# Designing a Two-Helix Minibinder Against RteC

## The target and its site

The target was RteC, a regulatory protein associated with conjugative transposons of Bacteroides; the sequence used here may be one domain of it.

Target sequence: MIRIKNLIQVIINFVIKKVKTVNNKKKVIWTGSQIDLMEIVYMIYMTEKVFNEKGRHATINELAEAIFTLMNKKVPATPTKVVDNLKKRHDPKELSILYKVLKKLYHLF

The site was largely helical, and it mixed two characters. One was greasy and aromatic, with Tyr42, Met43, Met46, Leu98, Tyr99, Leu102, Tyr106 and Phe109 of the target. The other was basic, with Lys87, Lys88, Arg89 and Lys93. Acidic residues were few, Glu39 and Asp91 among them.

The binder was a 69-residue minibinder that met this surface with two helices. In the starting model, Phe21, Leu24, Val25 and Val28 on helix 1 covered target hydrophobics, while Asp36 formed a salt bridge with target Lys49. On helix 2, Tyr59 lay among Tyr99, Leu102, Lys103 and Tyr106 of the target, and Asp63 paired with Lys93.

Starting binder sequence: DTITIDVPPGATEDEKNAAIFDGLVEAVREVADAEDAYERQGRTPAARRRYKRRVRELYESFDRAYDRV

Structure prediction before any mutation:
């Protein structure tokens, strides 16, 4: 079991538009792209606030499995390759969900 | 505490995009750290003002660094 702290709440608040409730029973479905969800996984990984059952920082593979499964999406076979593709995307300000989150925070204040 | 985007001379387009993304990840990580500080300070109005100022600094710093790329 991966321990998740307040960071998940921050991320959910920033990207809630990509998630919708199904059947009002607290089930969630990710409606964004796989690469956007993997970008969120990578952001969580980089915080180093999530630990696995052995008390070590969760690996990117462990986080991808947990988060994609939670969102009812197929887990990428090679999450690290998806991260490499994330880094190479053209026009990061246009495509990056992390920039959209940062910009939204800026405008809330 | 400013965000920098270090693009080596002769960087390929992929390397430039990766440097930009790394700067963005750094900015978001610094925001997460600022939120933790806000929590530890008890979420007082003064702590909220410091948090707001820090988010503004990080966003504007990233935008300035990006414009220089």
């Amino acid at each position: 079991m991966i321990r998740i702290k307040n960071l998940i709440q921050v991320i959910i608040n920033f990207v809630i538009k990509k998630v919708k409730t199904v059947n009002n029973k607290k089930k969630v479905i990710w409606t964004g792209s796989q690469i956007d969800l993997m970008e969120i996984v990578y952001m969580i990984y980089m915080t180093e606030k999530v630990f696995n059952e052995k008390g070590r920082h969760a690996t990117i593979n462990e986080l991808a499995e947990a988060i994609f499964t939670l969102m009812n999406k197929k887990v990428p076979a090679t999450p690290t390759k998806v991260v490499d593709n994330l880094k190479k995307r053209h026009d990061p300000k246009e495509l990056s969900i992390l920039y959209k989150v940062l910009k939204k925070l800026y405008h809330l204040f | 505490d400013t965000i920098t985007i270090d693009v080596p001379p002769g960087a390929t387009e992929d390397e430039k995009n990766a440097a930009i993304f790394d700067g963005l990840v750094e900015a978001v990580r610094e925001v997460a750290d600022a939120e933790d500080a806000y929590e530890r300070q008890g979420r007082t109005p003064a702590a909220r003002r410091r948090y707001k100022r820090r988010v503004r600094e990080l966003y504007e710093s990233f935008d300035r660094a990006y414009d220089r790329v």

Both the structures and the effects on binding are computed estimates, and no experiment has tested them. Each candidate below is compared with the parent, the best design up to that point.

## R29Y + E35R + E60R

This candidate changed two positions on helix 1 and one on helix 2, and it was predicted to weaken binding. The starting design stayed the parent. Binder Arg29 had only grazed target Met46, whereas Tyr29 rested on Thr47. Residue 35 went from a marginal contact with Val10 to none. Glu60 had hydrogen-bonded to target Tyr106, and Arg60 lost that bond. The lost bond may have contributed, but three mutations made together cannot be separated.

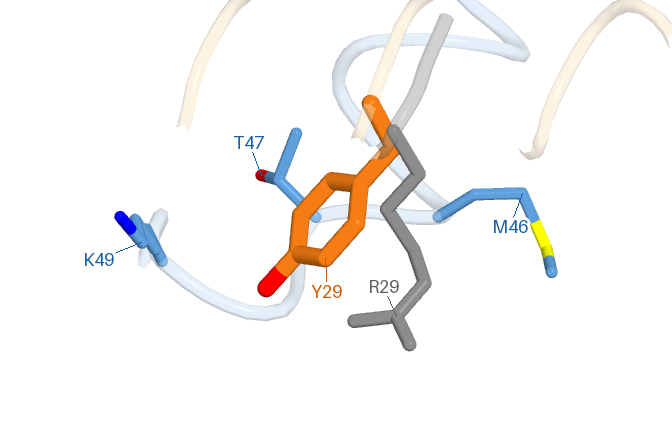
Close-up of R29Y with target residues Met46, Thr47 and Lys49; the old side chain is gray, the new one orange and the target blue. These views use one predicted model apiece and draw its polar contacts as dashes; the text goes by what most predictions agree on, which may be fewer bonds.

## A32L

This single mutation on helix 1 was predicted to strengthen binding, and the candidate became the new parent. Ala32 had made only slight contact with target Leu7; Leu32 packed against it properly. Elsewhere, binder Arg56 gained a hydrogen bond to the backbone of target Phe109. A likely reason is size: the larger hydrophobic side chain could cover more of a greasy patch.

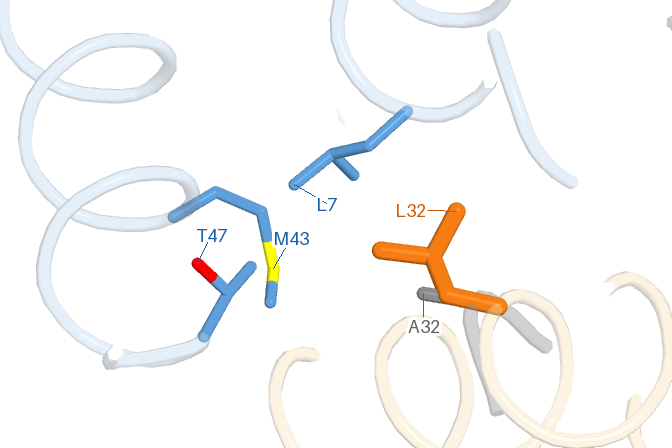
Close-up of A32L with target residues Leu7, Met43 and Thr47.

## F21V

Here the modelled interface deteriorated, and the A32L design remained the parent. Phe21, on helix 1, had touched Glu39, Tyr42, Leu86 and Lys87 of the target. Val21 kept only Leu86 and Lys87. Valine is hydrophobic too, but smaller and not aromatic, so it probably left part of the pocket unfilled.

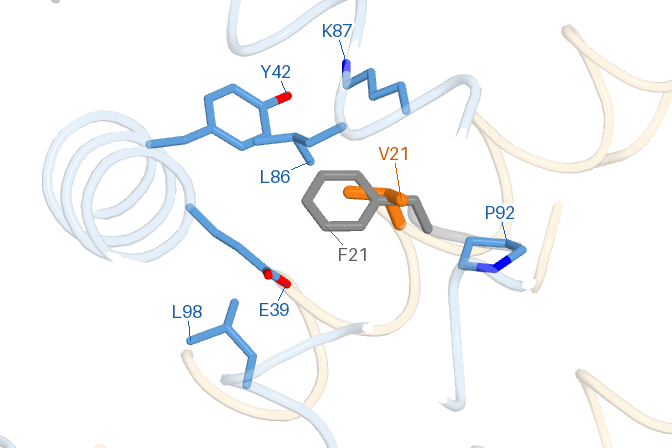
Close-up of F21V with target residues Glu39, Tyr42, Leu86, Lys87, Pro92 and Leu98.

## L32F

At the position just improved by leucine, phenylalanine was predicted to be tolerated, with binding about unchanged, so Leu32 was kept. The contact moved from target Leu7 to Met43, and binder Phe62 lost its packing on Lys93. One hydrophobic neighbor was traded for another, which may be why the two side chains came out level.

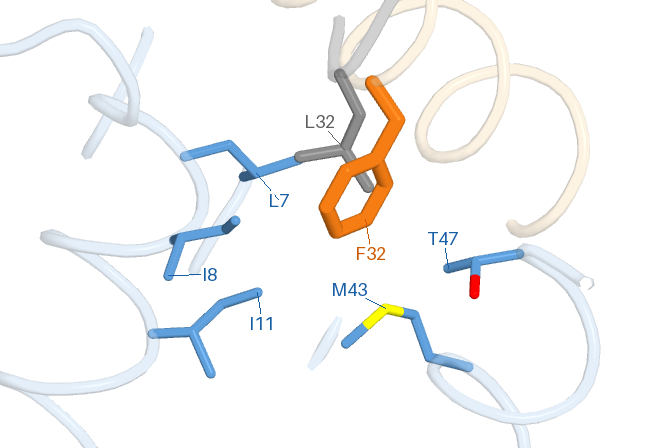
Close-up of L32F with target residues Leu7, Ile8, Ile11, Met43 and Thr47.

## N17D

This mutation was predicted to be severely damaging, and the parent was unchanged. The side chain of Asn17, on helix 1, had hydrogen-bonded to the backbone of target Arg89 and packed on Pro92. Asp17 kept neither contact and lay against His90 instead. Nearby, binder Asp14 lost its packing on Lys88. Aspartate is almost the same size as asparagine, so the change from a neutral amide to a charged acid is the likelier cause, even beside basic residues.

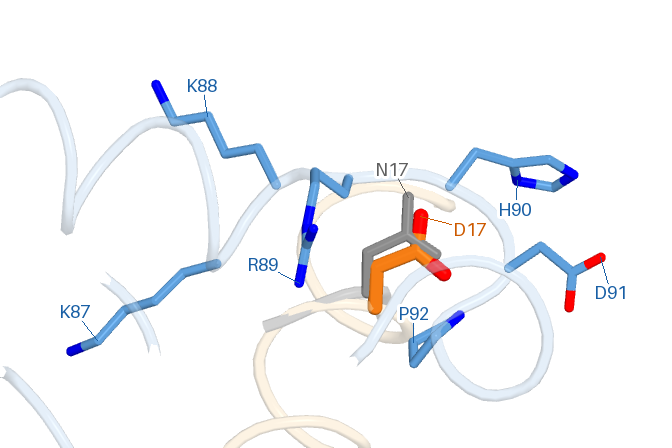
Close-up of N17D with target residues Lys87, Lys88, Arg89, His90, Asp91 and Pro92.

## D14E

Binding was predicted to stay about the same, and Asp14 was retained. Either acid, on helix 1, packed against target Lys88. The charge was preserved and the side chain grew only slightly, which fits the flat result.

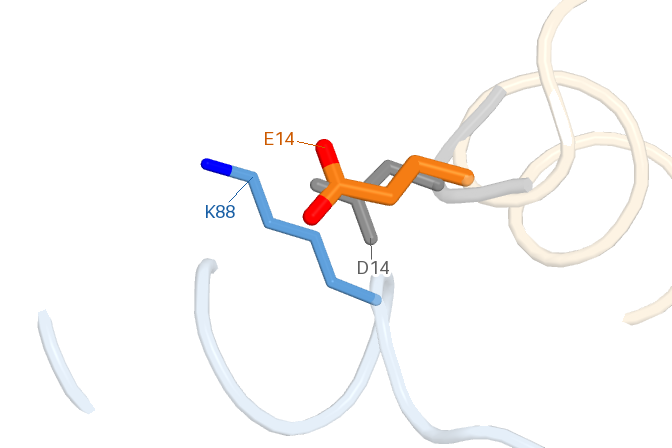
Close-up of D14E with target residue Lys88.

## F21R

Returning to position 21, arginine was predicted to destabilize the complex strongly, and Phe21 stayed. Arg21 did form a salt bridge with target Glu39 and a hydrogen bond to the backbone of Leu86. However, it lost Tyr42 and sat near Arg89, which carries the same charge. The new polar contacts apparently did not repay the loss of an aromatic side chain.

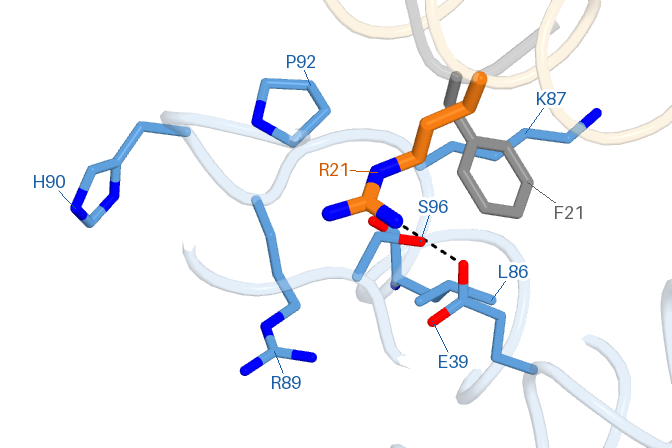
Close-up of F21R with target residues Glu39, Leu86, Lys87, Arg89, His90, Pro92 and Ser96.

## D63G

On helix 2, this mutation was predicted to be tolerated, with no real change in binding; the parent kept Asp63. That residue had formed a salt bridge with target Lys93 and a hydrogen bond to Tyr99, and Gly63 had no steady contact at all. The contacts alone do not explain why so visible a loss cost so little.

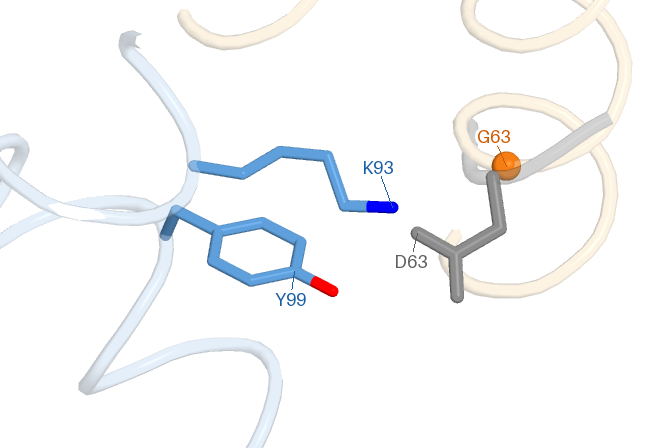
Close-up of D63G with target residues Lys93 and Tyr99.

## K52Y

Predicted binding again held level, and Lys52 was kept. Both Lys52 and Tyr52, on helix 2, packed on target Phe109. The aromatic side chain gained no additional partner there, and the model lost the hydrogen bond from binder Arg56 to the backbone of Phe109. The unchanged partner is consistent with the neutral result.

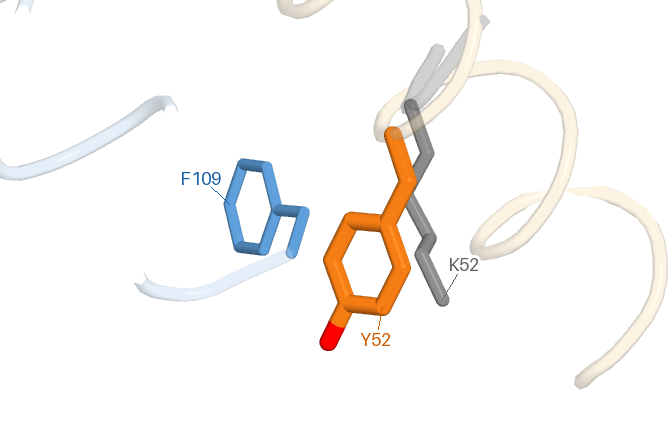
Close-up of K52Y with target residue Phe109.

## F21L

Leucine at position 21 was predicted to diminish binding, so the parent carried on with phenylalanine. Leu21 held on to Tyr42, Leu86 and Lys87 of the target but gave up Glu39. Although leucine is hydrophobic and fairly large, it lacks the aromatic ring, and that may be what this pocket missed.

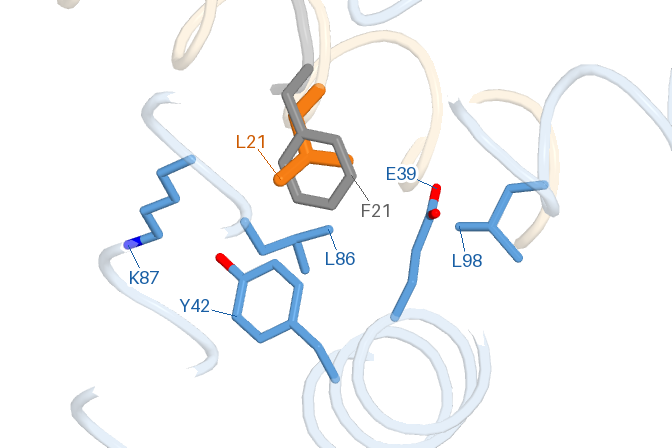
Close-up of F21L with target residues Glu39, Tyr42, Leu86, Lys87 and Leu98.

## F21I

Isoleucine in the same place was predicted to weaken binding greatly, and Phe21 remained. Ile21 kept target Leu86 and Lys87 and lost Glu39 and Tyr42, much as valine had. Losing the ring again offers a partial reason, but the contacts do not show why isoleucine fared worse than the smaller valine.

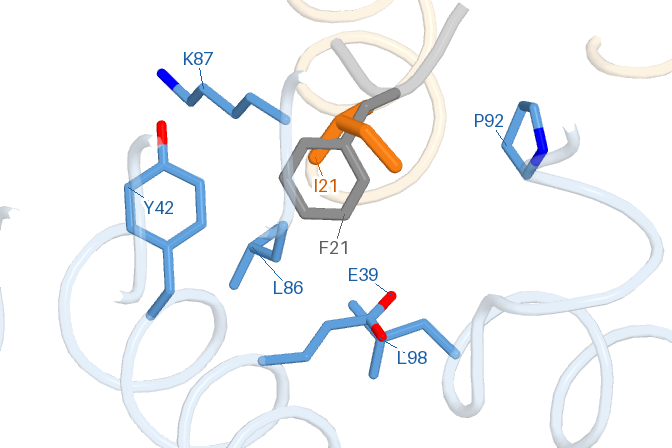
Close-up of F21I with target residues Glu39, Tyr42, Leu86, Lys87, Pro92 and Leu98.

## L24D

This mutation in the middle of helix 1 was predicted to be highly damaging, and the parent stood. Leu24 had packed on target Leu98 and Tyr99. With Asp24 the model did not settle on a trustworthy placement, so there were no new contacts to interpret. A charged side chain facing hydrophobic neighbors is a plausible cause.

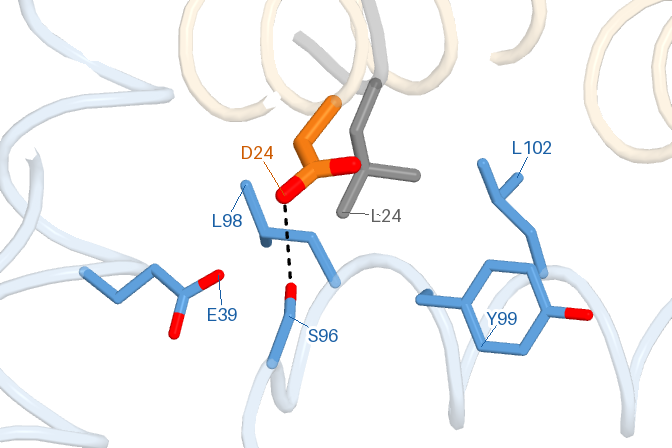
Close-up of L24D with target residues Glu39, Ser96, Leu98, Tyr99 and Leu102.

## E35F + R40M + R56L

For this trio the modelled interface deteriorated sharply, and none of the mutations was carried forward. Phe35 gained packing on target Val10, and Met40 on Arg3. Leu56, on helix 2, still packed on Tyr106 but lost the hydrogen bond that Arg56 had made to the backbone of Phe109. That loss may have mattered, though the candidate cannot show which mutation did the harm.

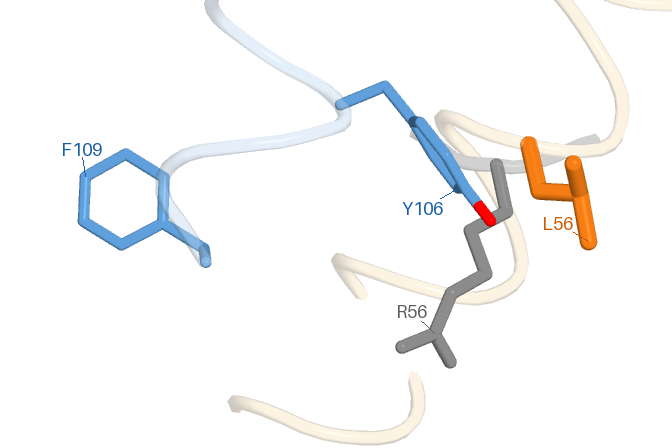
Close-up of R56L with target residues Tyr106 and Phe109.

## R40Q + F62V + Y66V

This candidate was also predicted to weaken binding, and the parent was retained. Residue 40 had no steady contact before or after. On helix 2, Phe62 had packed on target Lys93 and Tyr99, while Val62 only brushed Leu102. Val66 kept the contact with Lys93 that Tyr66 had made. The smaller side chain at 62 may have contributed, but the effects were not isolated.

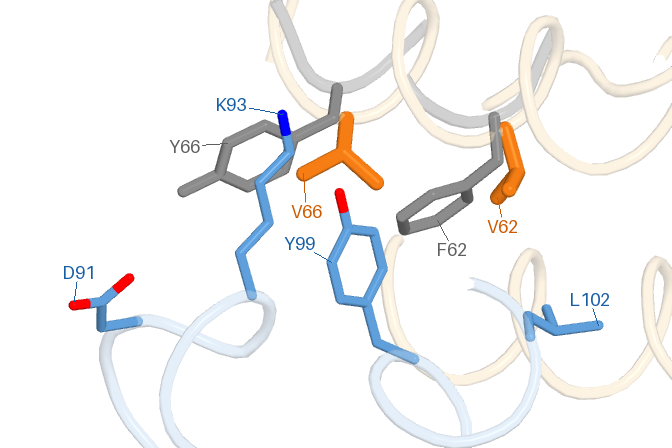
Close-up of Y66V and F62V with target residues Asp91, Lys93, Tyr99 and Leu102.

## F21D + A27L + Y66F

Together these mutations were predicted to destabilize the complex severely, leaving the parent as it was. No reliable pose emerged, so the new side chains' contacts could not be read. Placing an acid where Phe21 had met Tyr42 and Leu86 of the target is a reasonable suspect, but A27L and Y66F changed at the same time.

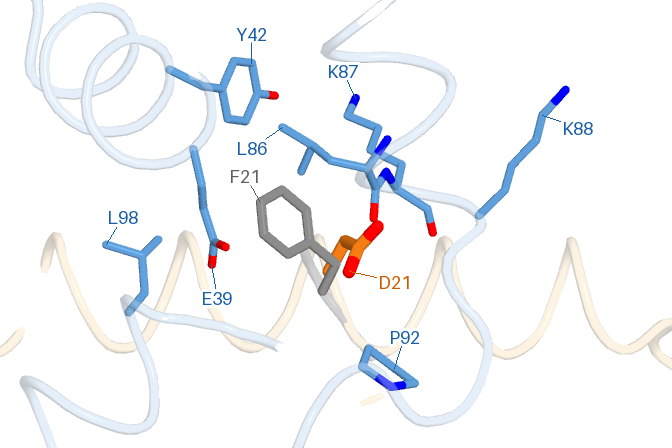
Close-up of F21D, laid onto the earlier design's pose, with target residues Glu39, Tyr42, Leu86, Lys87, Lys88, Pro92 and Leu98.

## V28M + E35Q + D63E

This combination was predicted to boost binding, and it replaced the parent. On helix 1, Val28 had packed on target Met43 alone; Met28 reached Met43, Leu98, Val101 and Leu102. Gln35 made only marginal contact with Val10. On helix 2, Glu63 preserved both the salt bridge with Lys93 and the hydrogen bond to Tyr99. Methionine's longer hydrophobic side chain offers a likely reason, though the mutations were not tested apart.

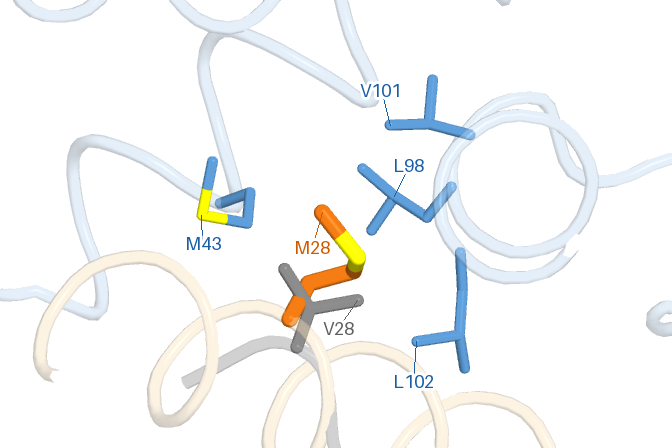
Close-up of V28M with target residues Met43, Leu98, Val101 and Leu102.

## The best design

The last candidate was the best overall, carrying A32L, V28M, E35Q and D63E. It was predicted to bind far more strongly than the starting design.

Final binder sequence: DTITIDVPPGATEDEKNAAIFDGLVEAMREVLDAQDAYERQGRTPAARRRYKRRVRELYESFERAYDRV

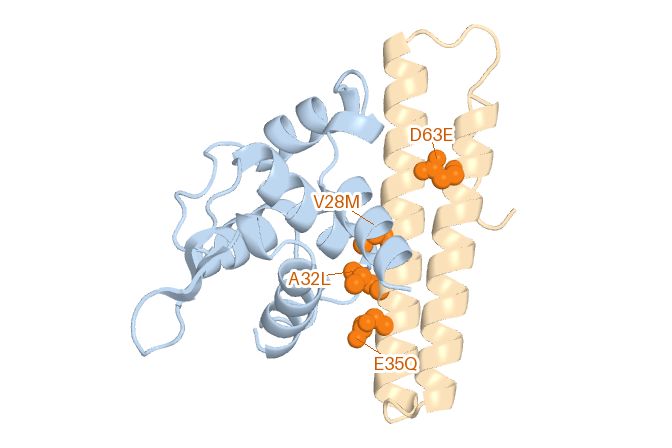
The whole final complex, with the target pale blue, the binder pale orange and the side chains that differ from the start shown as orange spheres.

## What this target wants from a binder

The predictions favored a hydrophobic stripe along helix 1. Position 21 was the most thoroughly tested, and it called for phenylalanine: valine and leucine were predicted to be worse, isoleucine and arginine much worse. Position 24 favored leucine over aspartate. Position 32 favored a larger hydrophobic side chain than alanine, with leucine and phenylalanine about equal. Methionine at 28 looked promising, but its support came from a combined candidate.

Polar positions needed more care. Position 17 favored asparagine, and the basic surroundings did not make aspartate acceptable there. Position 14 accepted either acid beside Lys88. At 63, an acid could pair with Lys93, yet glycine was predicted to do about as well, so that salt bridge should not be counted on. Position 52 accepted lysine or tyrosine against Phe109.

On helix 2, keeping Glu60, Arg56 and Phe62 was the cautious choice, since each was replaced only within groups that were predicted to weaken binding. Above all, the predictions advised against putting charge into the greasy part of the site, even where a new salt bridge seemed to be on offer.